Notebook: a 72-residue minibinder against an N-acetyltransferase domain

The target is an N-acetyltransferase domain-containing protein, and the sequence here may be one domain of it. Enzymes of this family transfer an acetyl group from acetyl-CoA to a substrate. The structures and the outcomes below are both computed: each result is a predicted change in binding, and nothing has been measured.

Target sequence: MNGAEKAPVLQTERLILRPHVPQDLDDVAALWADPAVVKYIGGSPNTREQSWARLLRNIGHWQALGFGYWVVCDRADGHFLGEVGFAQFKRAIEPALPDIPEAGWVLAQRAHGRGVAAEAVSCMHSWADKDRDWPQTCCIIDPDHVASLKVAQKHGYRIEGQARYYDAPISVLLRQRGV

The site combines several kinds of chemistry. Helices supply E49, Q50, A53, R54 and R57. Strands supply I140, R164, Y165, A168 and I170. Loops supply Y40, I41, G42, G43, S44, R91, A92, D142, D144, Y166 and D167. There are thus acidic spots (D142, D144, D167), basic ones (R54, R57, R91, R164) and exposed tyrosine rings (Y165, Y166).

Starting binder: SELEERVERAAKAMVKEMRKQGVTPTPEQIARLKEAVAVQIKKEGPKSLRSLMEQYEEGFLNLEELIEKLAQ

Predicted starting complex, target first:
Amino acid sequence: MNGAEKAPVLQTERLILRPHVPQDLDDVAALWADPAVVKYIGGSPNTREQSWARLLRNIGHWQALGFGYWVVCDRADGHFLGEVGFAQFKRAIEPALPDIPEAGWVLAQRAHGRGVAAEAVSCMHSWADKDRDWPQTCCIIDPDHVASLKVAQKHGYRIEGQARYYDAPISVLLRQRGV
Amino acid sequence: SELEERVERAAKAMVKEMRKQGVTPTPEQIARLKEAVAVQIKKEGPKSLRSLMEQYEEGFLNLEELIEKLAQ
Repeated sequence: MNGAEKAPVLQTERLILRPHVPQDLDDVAALWADPAVVKYIGGSPNTREQSWARLLRNIGHWQALGFGYWVVCDRADGHFLGEVGFAQFKRAIEPALPDIPEAGWVLAQRAHGRGVAAEAVSCMHSWADKDRDWPQTCCIIDPDHVASLKVAQKHGYRIEGQARYYDAPISVLLRQRGV
Repeated sequence: SELEERVERAAKAMVKEMRKQGVTPTPEQIARLKEAVAVQIKKEGPKSLRSLMEQYEEGFLNLEELIEKLAQ
């Protein structure tokens, strides 16, 4: 247990990955309110209250577990581009997910189509492989979300099987730690 | 039938989550839940239940509100 640790600041060629702060609420709320963004991850835009709960959960996840999500910003101008990271969500999925960190990435529409997701996902997995002792990670992806499946598969995720999140089919993918 | 099996499976998962949160639905509430789940699956398809259940899990809906929204 890392105690009161927060997300480390990471850099790529074009991005900064940094901790969430309460001042991120407007950007987080705009992201999760966008129907195009949430189409494949629950399908319902969040209210501002729901986004506030999500923001606080992201901050608390680092403090409780020593890993979590980062805010992704454009390195050149600081604009918010989305959120990426790992979590233990305790989801009601059947069959149950392995009890291992679950990777995820949610990007604002302005970040789409420019390799931002791949760059951020590469960055977070490099961090995990170097700084965490995780033999595997997983992700769940709507089988119709081709773009996310491609990003995952480029980063070493392979489809392990299908599950149901209540009635919704979901692809479960696993990644072995890079060496 | 396939629909009946999907409704039973989804409702079972929902009731299990409700019990984990300290809510024991009555048999009447379970029957209403199953009926609403069937309506939702037919109307919106299999992916529609996740969002409403996430709202329930996060405390933004109670059981009666969940049933009502599913039936819409």

The starting binder meets this surface mainly with helices 1 and 3. On helix 1, R6 forms a salt bridge with target D167, while A13 and M14 rest against target Y166. On helix 3, K47 pairs with target D142 and D144, R50 lies over target I41 and Y165, M53 touches target Y166, E57 hydrogen-bonds to target Y166, and E58 pairs with target R57. F60, in the loop that follows, covers target E49 and Q50. Each mutant below is compared with the parent, the best design so far.

1. The change is L49D. L49 sits on helix 3, where its greasy side chain lies against target D167. The prediction is that L49D renders the binder far less potent at binding the target. The modelled complex no longer settles into one trustworthy arrangement, so there are no new contacts to read. A likely reason is that an acid replaces a greasy side chain and brings a second negative charge near D167. The parent stays.

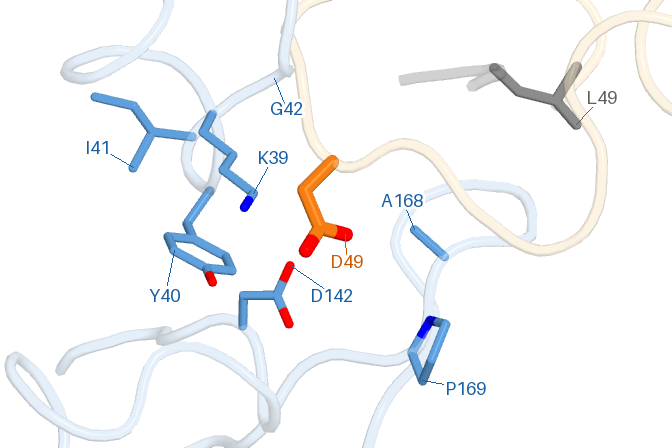
L49D, with the old side chain in gray, the new one in orange and target residues including D142, A168 and P169 in blue, the mutant being laid onto the earlier design's pose. Here and below, any dashes link polar atoms that lie close in one sampled model; the description keeps to bonds found in a majority of the models.

2. The change is Q21L. Q21 is near the end of helix 1 and has no steady contact with the target. The model suggests that Q21L leaves affinity for the target where it was. L21 does not reach the target either. Elsewhere, E17 now touches target A92, E54 hydrogen-bonds to target Y165, and P46 loses target P169. These small shifts may simply offset one another. The parent stays.

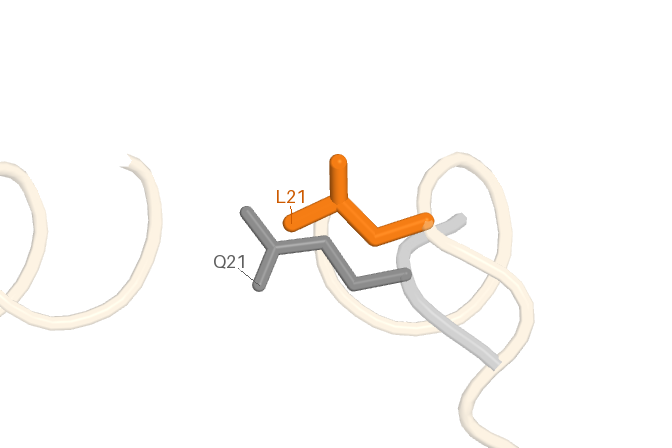
Q21L on helix 1, with no target residue close enough to be drawn.

3. The change is R19K. R19, also on helix 1, makes no steady contact with the target. With R19K in place, the binder appears, by prediction, to match the parent. K19 makes no contact, and nothing else at the interface moves. That is unsurprising, since the positive charge is kept at a position away from the target. The parent stays.

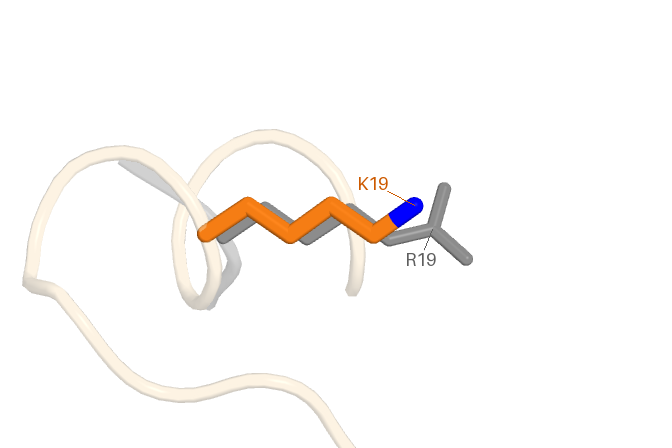
R19K on helix 1, with no target residue close enough to be drawn.

4. The change is E44N. E44 is on helix 2 and has no steady contact with the target. The prediction is that E44N renders the binder neither more nor less potent at binding the target. N44 is equally remote, but the interface rearranges. Binder R9 picks up a salt bridge with target D167, and R6 comes near target R164, a like charge. Binder I41 and P46 both let go of D167, and P46 also leaves P169. Gains and losses may roughly cancel. The parent stays.

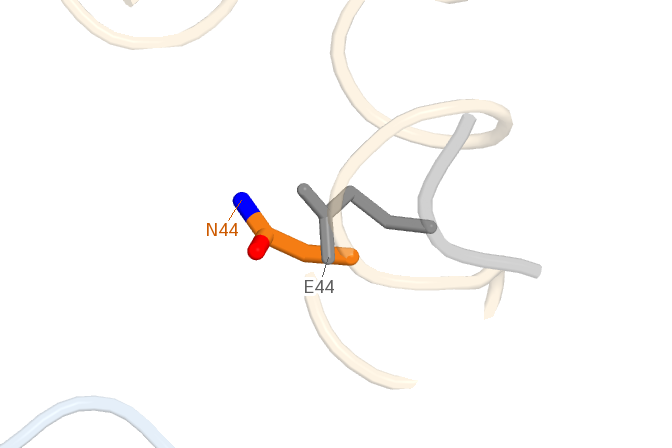
E44N on helix 2, with no target residue close enough to be drawn.

5. The change is L70I. L70 is on helix 4, close to the end of the chain, and does not touch the target. The model suggests that L70I leaves affinity for the target higher than before. I70 makes no contact of its own. P46 moves from target P169 to A168, and R50 gives up target I41. The contacts do not explain the gain, and leucine and isoleucine are both greasy and equal in size. L70I is carried forward and its mutant becomes the parent.

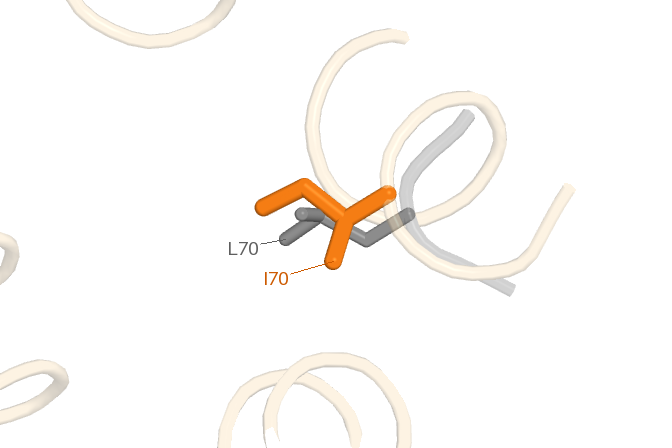
L70I on helix 4, with no target residue close enough to be drawn.

6. The change is E57D. E57 is on helix 3 and hydrogen-bonds to target Y166. With E57D in place, the binder appears, by prediction, to underperform the parent. D57 has no steady contact with the target, although A10 now touches target Y166 and E17 touches target A92. Aspartate carries the same charge on a shorter side chain, so lost reach is the probable cause. The parent stays.

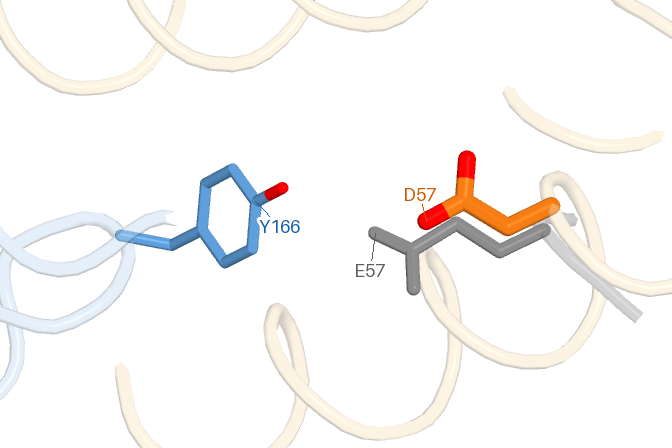
E57D on helix 3, drawn with target Y166.

7. The change is L49A. In the current parent, L49 on helix 3 only grazes target Y166. The prediction is that L49A renders the binder far less potent at binding the target. Again the model finds no dependable arrangement, so the contacts of A49 cannot be read. Alanine is neutral, so added charge cannot be the whole story at this position; both L49D and L49A remove a large greasy side chain, and that shared loss is the likelier reason. The parent stays.

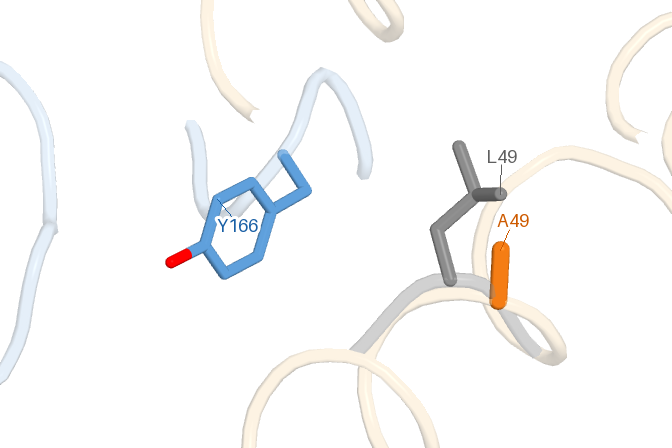
L49A on helix 3, drawn with target Y166.

8. The change is R6S. R6 lies near the start of helix 1, where it rests on target D167 and forms a salt bridge with it. The model suggests that R6S leaves affinity for the target higher than before. S6 keeps a hydrogen bond to D167, and R9 now takes over the salt bridge with D167 while also lying against target R164. Binder I41 loses its contact with D167. Perhaps one arginine serves D167 well enough, with a small polar neighbor leaving it room. R6S is carried forward alongside L70I.

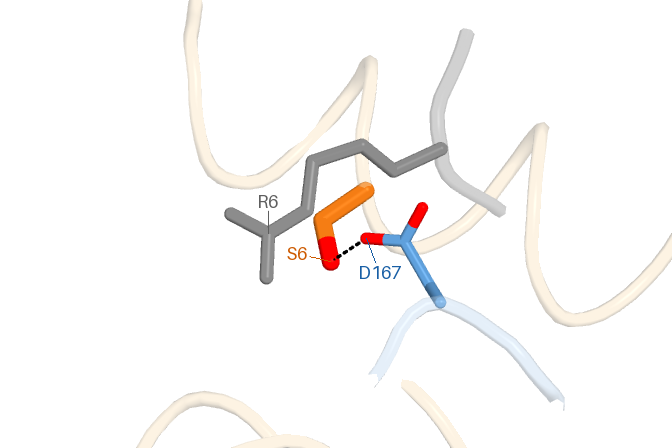
R6S on helix 1, drawn with target D167.

9. The change is M18F. M18 is on helix 1 and has no steady contact with the target. With M18F in place, the binder appears, by prediction, to underperform the parent. F18 does not touch the target, and no other contact changes. The interface therefore offers no explanation; a bulkier aromatic ring might sit poorly within the binder itself, but that is a guess. The parent stays.

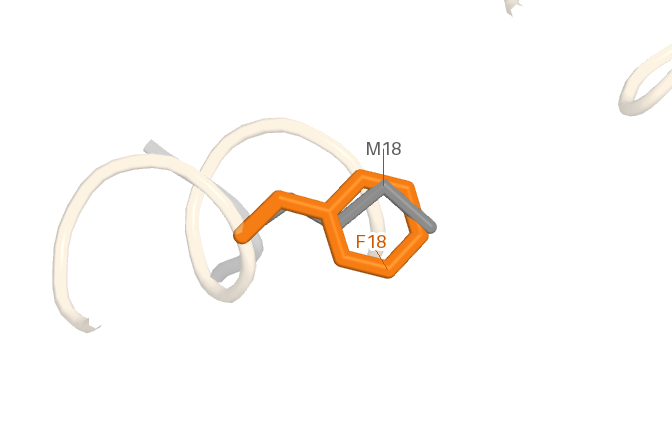
M18F on helix 1, with no target residue close enough to be drawn.

10. The change is E5A. E5 is near the start of helix 1, clear of the target. The prediction is that E5A renders the binder neither more nor less potent at binding the target. A5 makes no contact, and the rest of the interface holds. The charge at this position seems to matter little, probably because it is not in contact with the target. The parent stays.

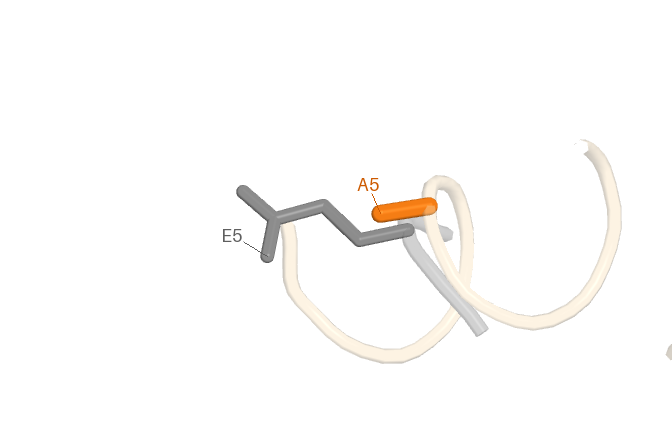
E5A on helix 1, with no target residue close enough to be drawn.

11. The change is S6H. S6, on helix 1, hydrogen-bonds to target D167. The model suggests that S6H leaves affinity for the target far lower than before. No trustworthy arrangement emerges, so the contacts cannot say why. Histidine is larger than serine, but the starting design carried a still longer arginine here, so size alone does not account for the drop. The parent stays.

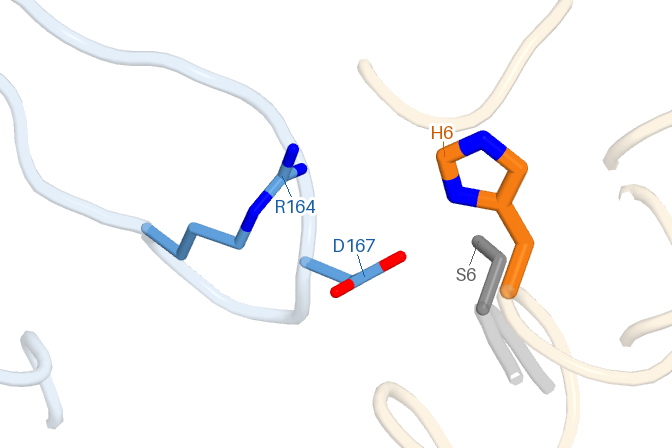
S6H on helix 1, drawn with target R164 and D167.

12. The change is E54W. E54 is on helix 3 and has no steady contact with the target in this parent, though target arginines lie nearby. With E54W in place, the binder appears, by prediction, to fall far behind the parent. W54 does gain contact, lying against target Q50 and R54, while binder R50 moves away from target R91. Touching more of the target is evidently not enough here. The likely cost is a negative charge given up beside several arginines. The parent stays.

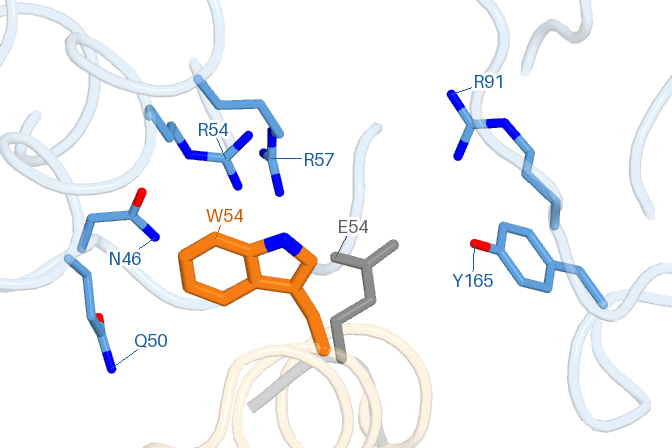
E54W on helix 3, drawn with target residues including Q50, R54, R57 and R91.

13. The change is K47R. K47, on helix 3, forms salt bridges with target D142 and D144 and rests on target A168. The prediction is that K47R renders the binder neither more nor less potent at binding the target. R47 keeps both salt bridges but trades A168 for closer packing on D142. R50 also reaches target G42, and Q55 hydrogen-bonds to target S44. The positive charge is probably what counts here, and both residues provide it. The parent stays.

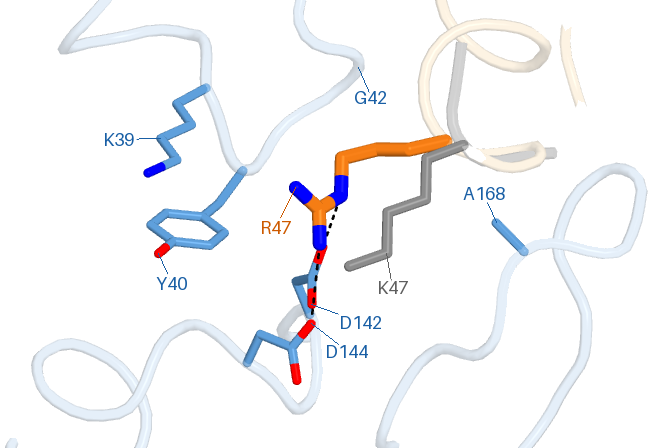
K47R on helix 3, drawn with target residues including D142, D144 and A168.

14. The change is M14A. M14 is on helix 1, with its side chain against target Y166. The model suggests that M14A leaves affinity for the target far lower than before. A14 hardly reaches Y166. R9 loses target R164 and F60 loses target E49, while E54 gains a salt bridge with target R91, R50 touches G42 and S51 touches S44. The new contacts do not make up for the loss, most likely because alanine is too small to cover the tyrosine ring. The parent stays.

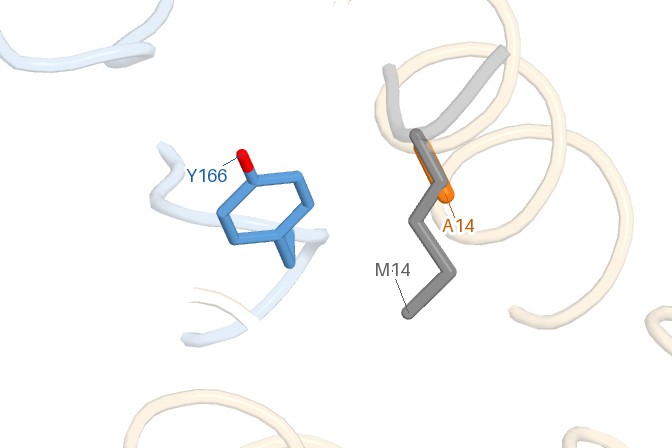
M14A on helix 1, drawn with target Y166.

15. The change is R9K. R9, on helix 1, forms a salt bridge with target D167 and lies against both D167 and R164, the latter a like charge. With R9K in place, the binder appears, by prediction, to underperform the parent by a wide margin. No dependable arrangement is found, so K9 shows no contacts to read. Lysine is positive too, so charge alone does not seem to satisfy this position. The parent stays.

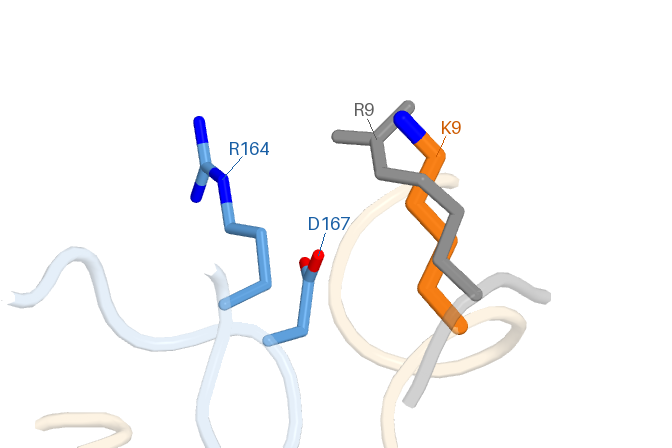
R9K on helix 1, drawn with target R164 and D167.

16. The change is Q21L, now made in a parent that carries L70I and R6S. Q21 still has no steady contact with the target. The prediction is that Q21L renders the binder more potent at binding the target. L21 itself touches nothing on the target, but E17 now rests on target A92 and Y166, and L49 rests on Y166. The same change made no difference in the starting design, so its effect seems to depend on the background, and the contacts only hint at why. Q21L is carried forward.

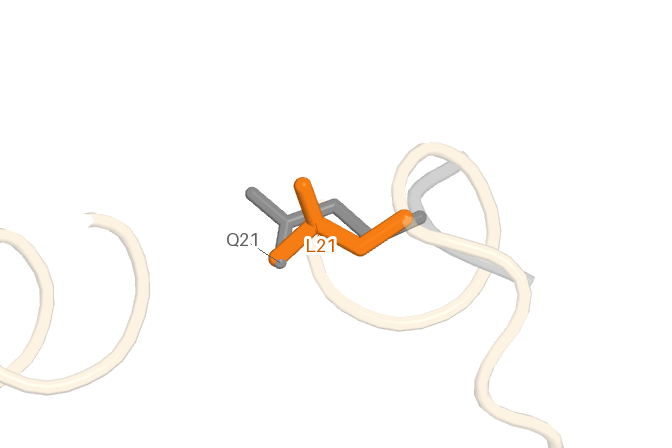
Q21L on helix 1, with no target residue close enough to be drawn.

17. The change is S6H, repeated in the parent that now includes L21. S6 again hydrogen-bonds to target D167. The model suggests that S6H leaves affinity for the target far lower than before. As in the earlier background, no trustworthy arrangement appears. The cause stays open, but histidine is predicted to fail here with or without L21. The parent stays.

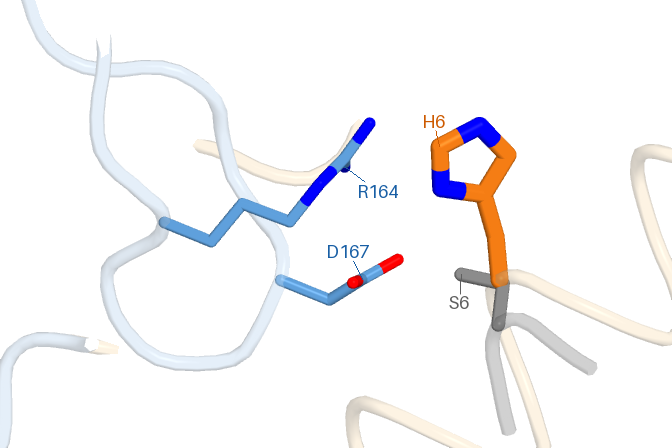
S6H on helix 1 in the later parent, drawn with target R164 and D167.

18. The change is R9N. R9 holds its salt bridge with target D167 and lies against D167 and R164. With R9N in place, the binder appears, by prediction, to fall far short of the parent. N9 still touches D167 and hydrogen-bonds to it, but the salt bridge is gone. R50 leaves target I41 and R91 and hydrogen-bonds to the backbone of P169, and S51 loses its hydrogen bond to the backbone of G42. Asparagine is polar but uncharged, which probably makes it a weak partner for D167. The parent stays.

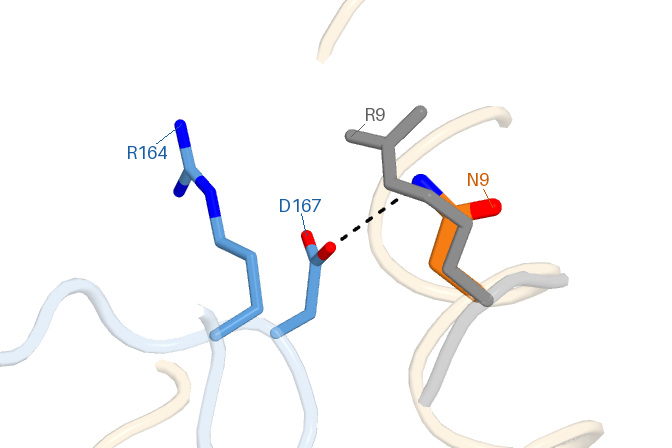
R9N on helix 1, drawn with target R164 and D167.

The best design is therefore the starting binder with R6S, Q21L and L70I, and it is predicted to bind far better than the start.

Final binder: SELEESVERAAKAMVKEMRKLGVTPTPEQIARLKEAVAVQIKKEGPKSLRSLMEQYEEGFLNLEELIEKIAQ

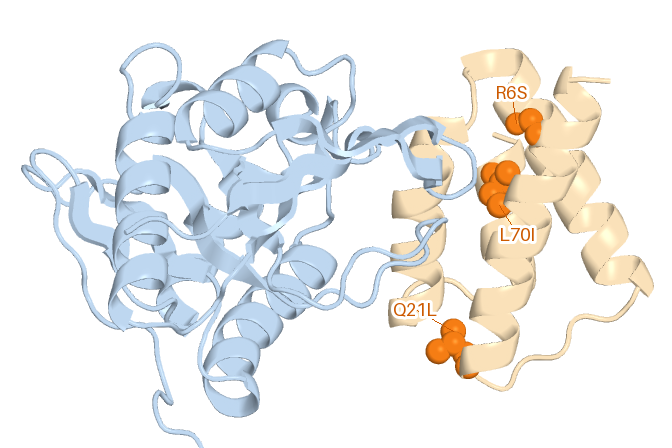
The whole final complex, with the target in pale blue, the binder in pale orange and the side chains that differ from the start as orange spheres.

What this target wants, as far as the predictions go, is a binder that holds D167 and covers Y166. For D167, they favor arginine at position 9, since neither lysine nor asparagine replaces it, and a small polar serine at position 6; arginine is tolerated there less well, and histidine is to be avoided. For Y166, they favor large greasy side chains at 14 and 49, where alanine is costly, as is aspartate at 49. They also favor glutamate at 57, as the shorter aspartate loses its hydrogen bond to the ring.

Around that center, D142 and D144 call for a positive charge at 47, and lysine and arginine serve about equally. The arginines R54, R57 and R91 favor keeping glutamate at 54 over a bulky tryptophan. R50, S51, M53, E58 and F60 also touch the target in the final model, but no change was tried there, so their importance is unknown.

Away from the interface, L70I and Q21L are predicted to help without touching the target, Q21L only in the later background, while M18F is predicted to hurt. Such positions deserve testing, but their effects cannot be read from contacts alone.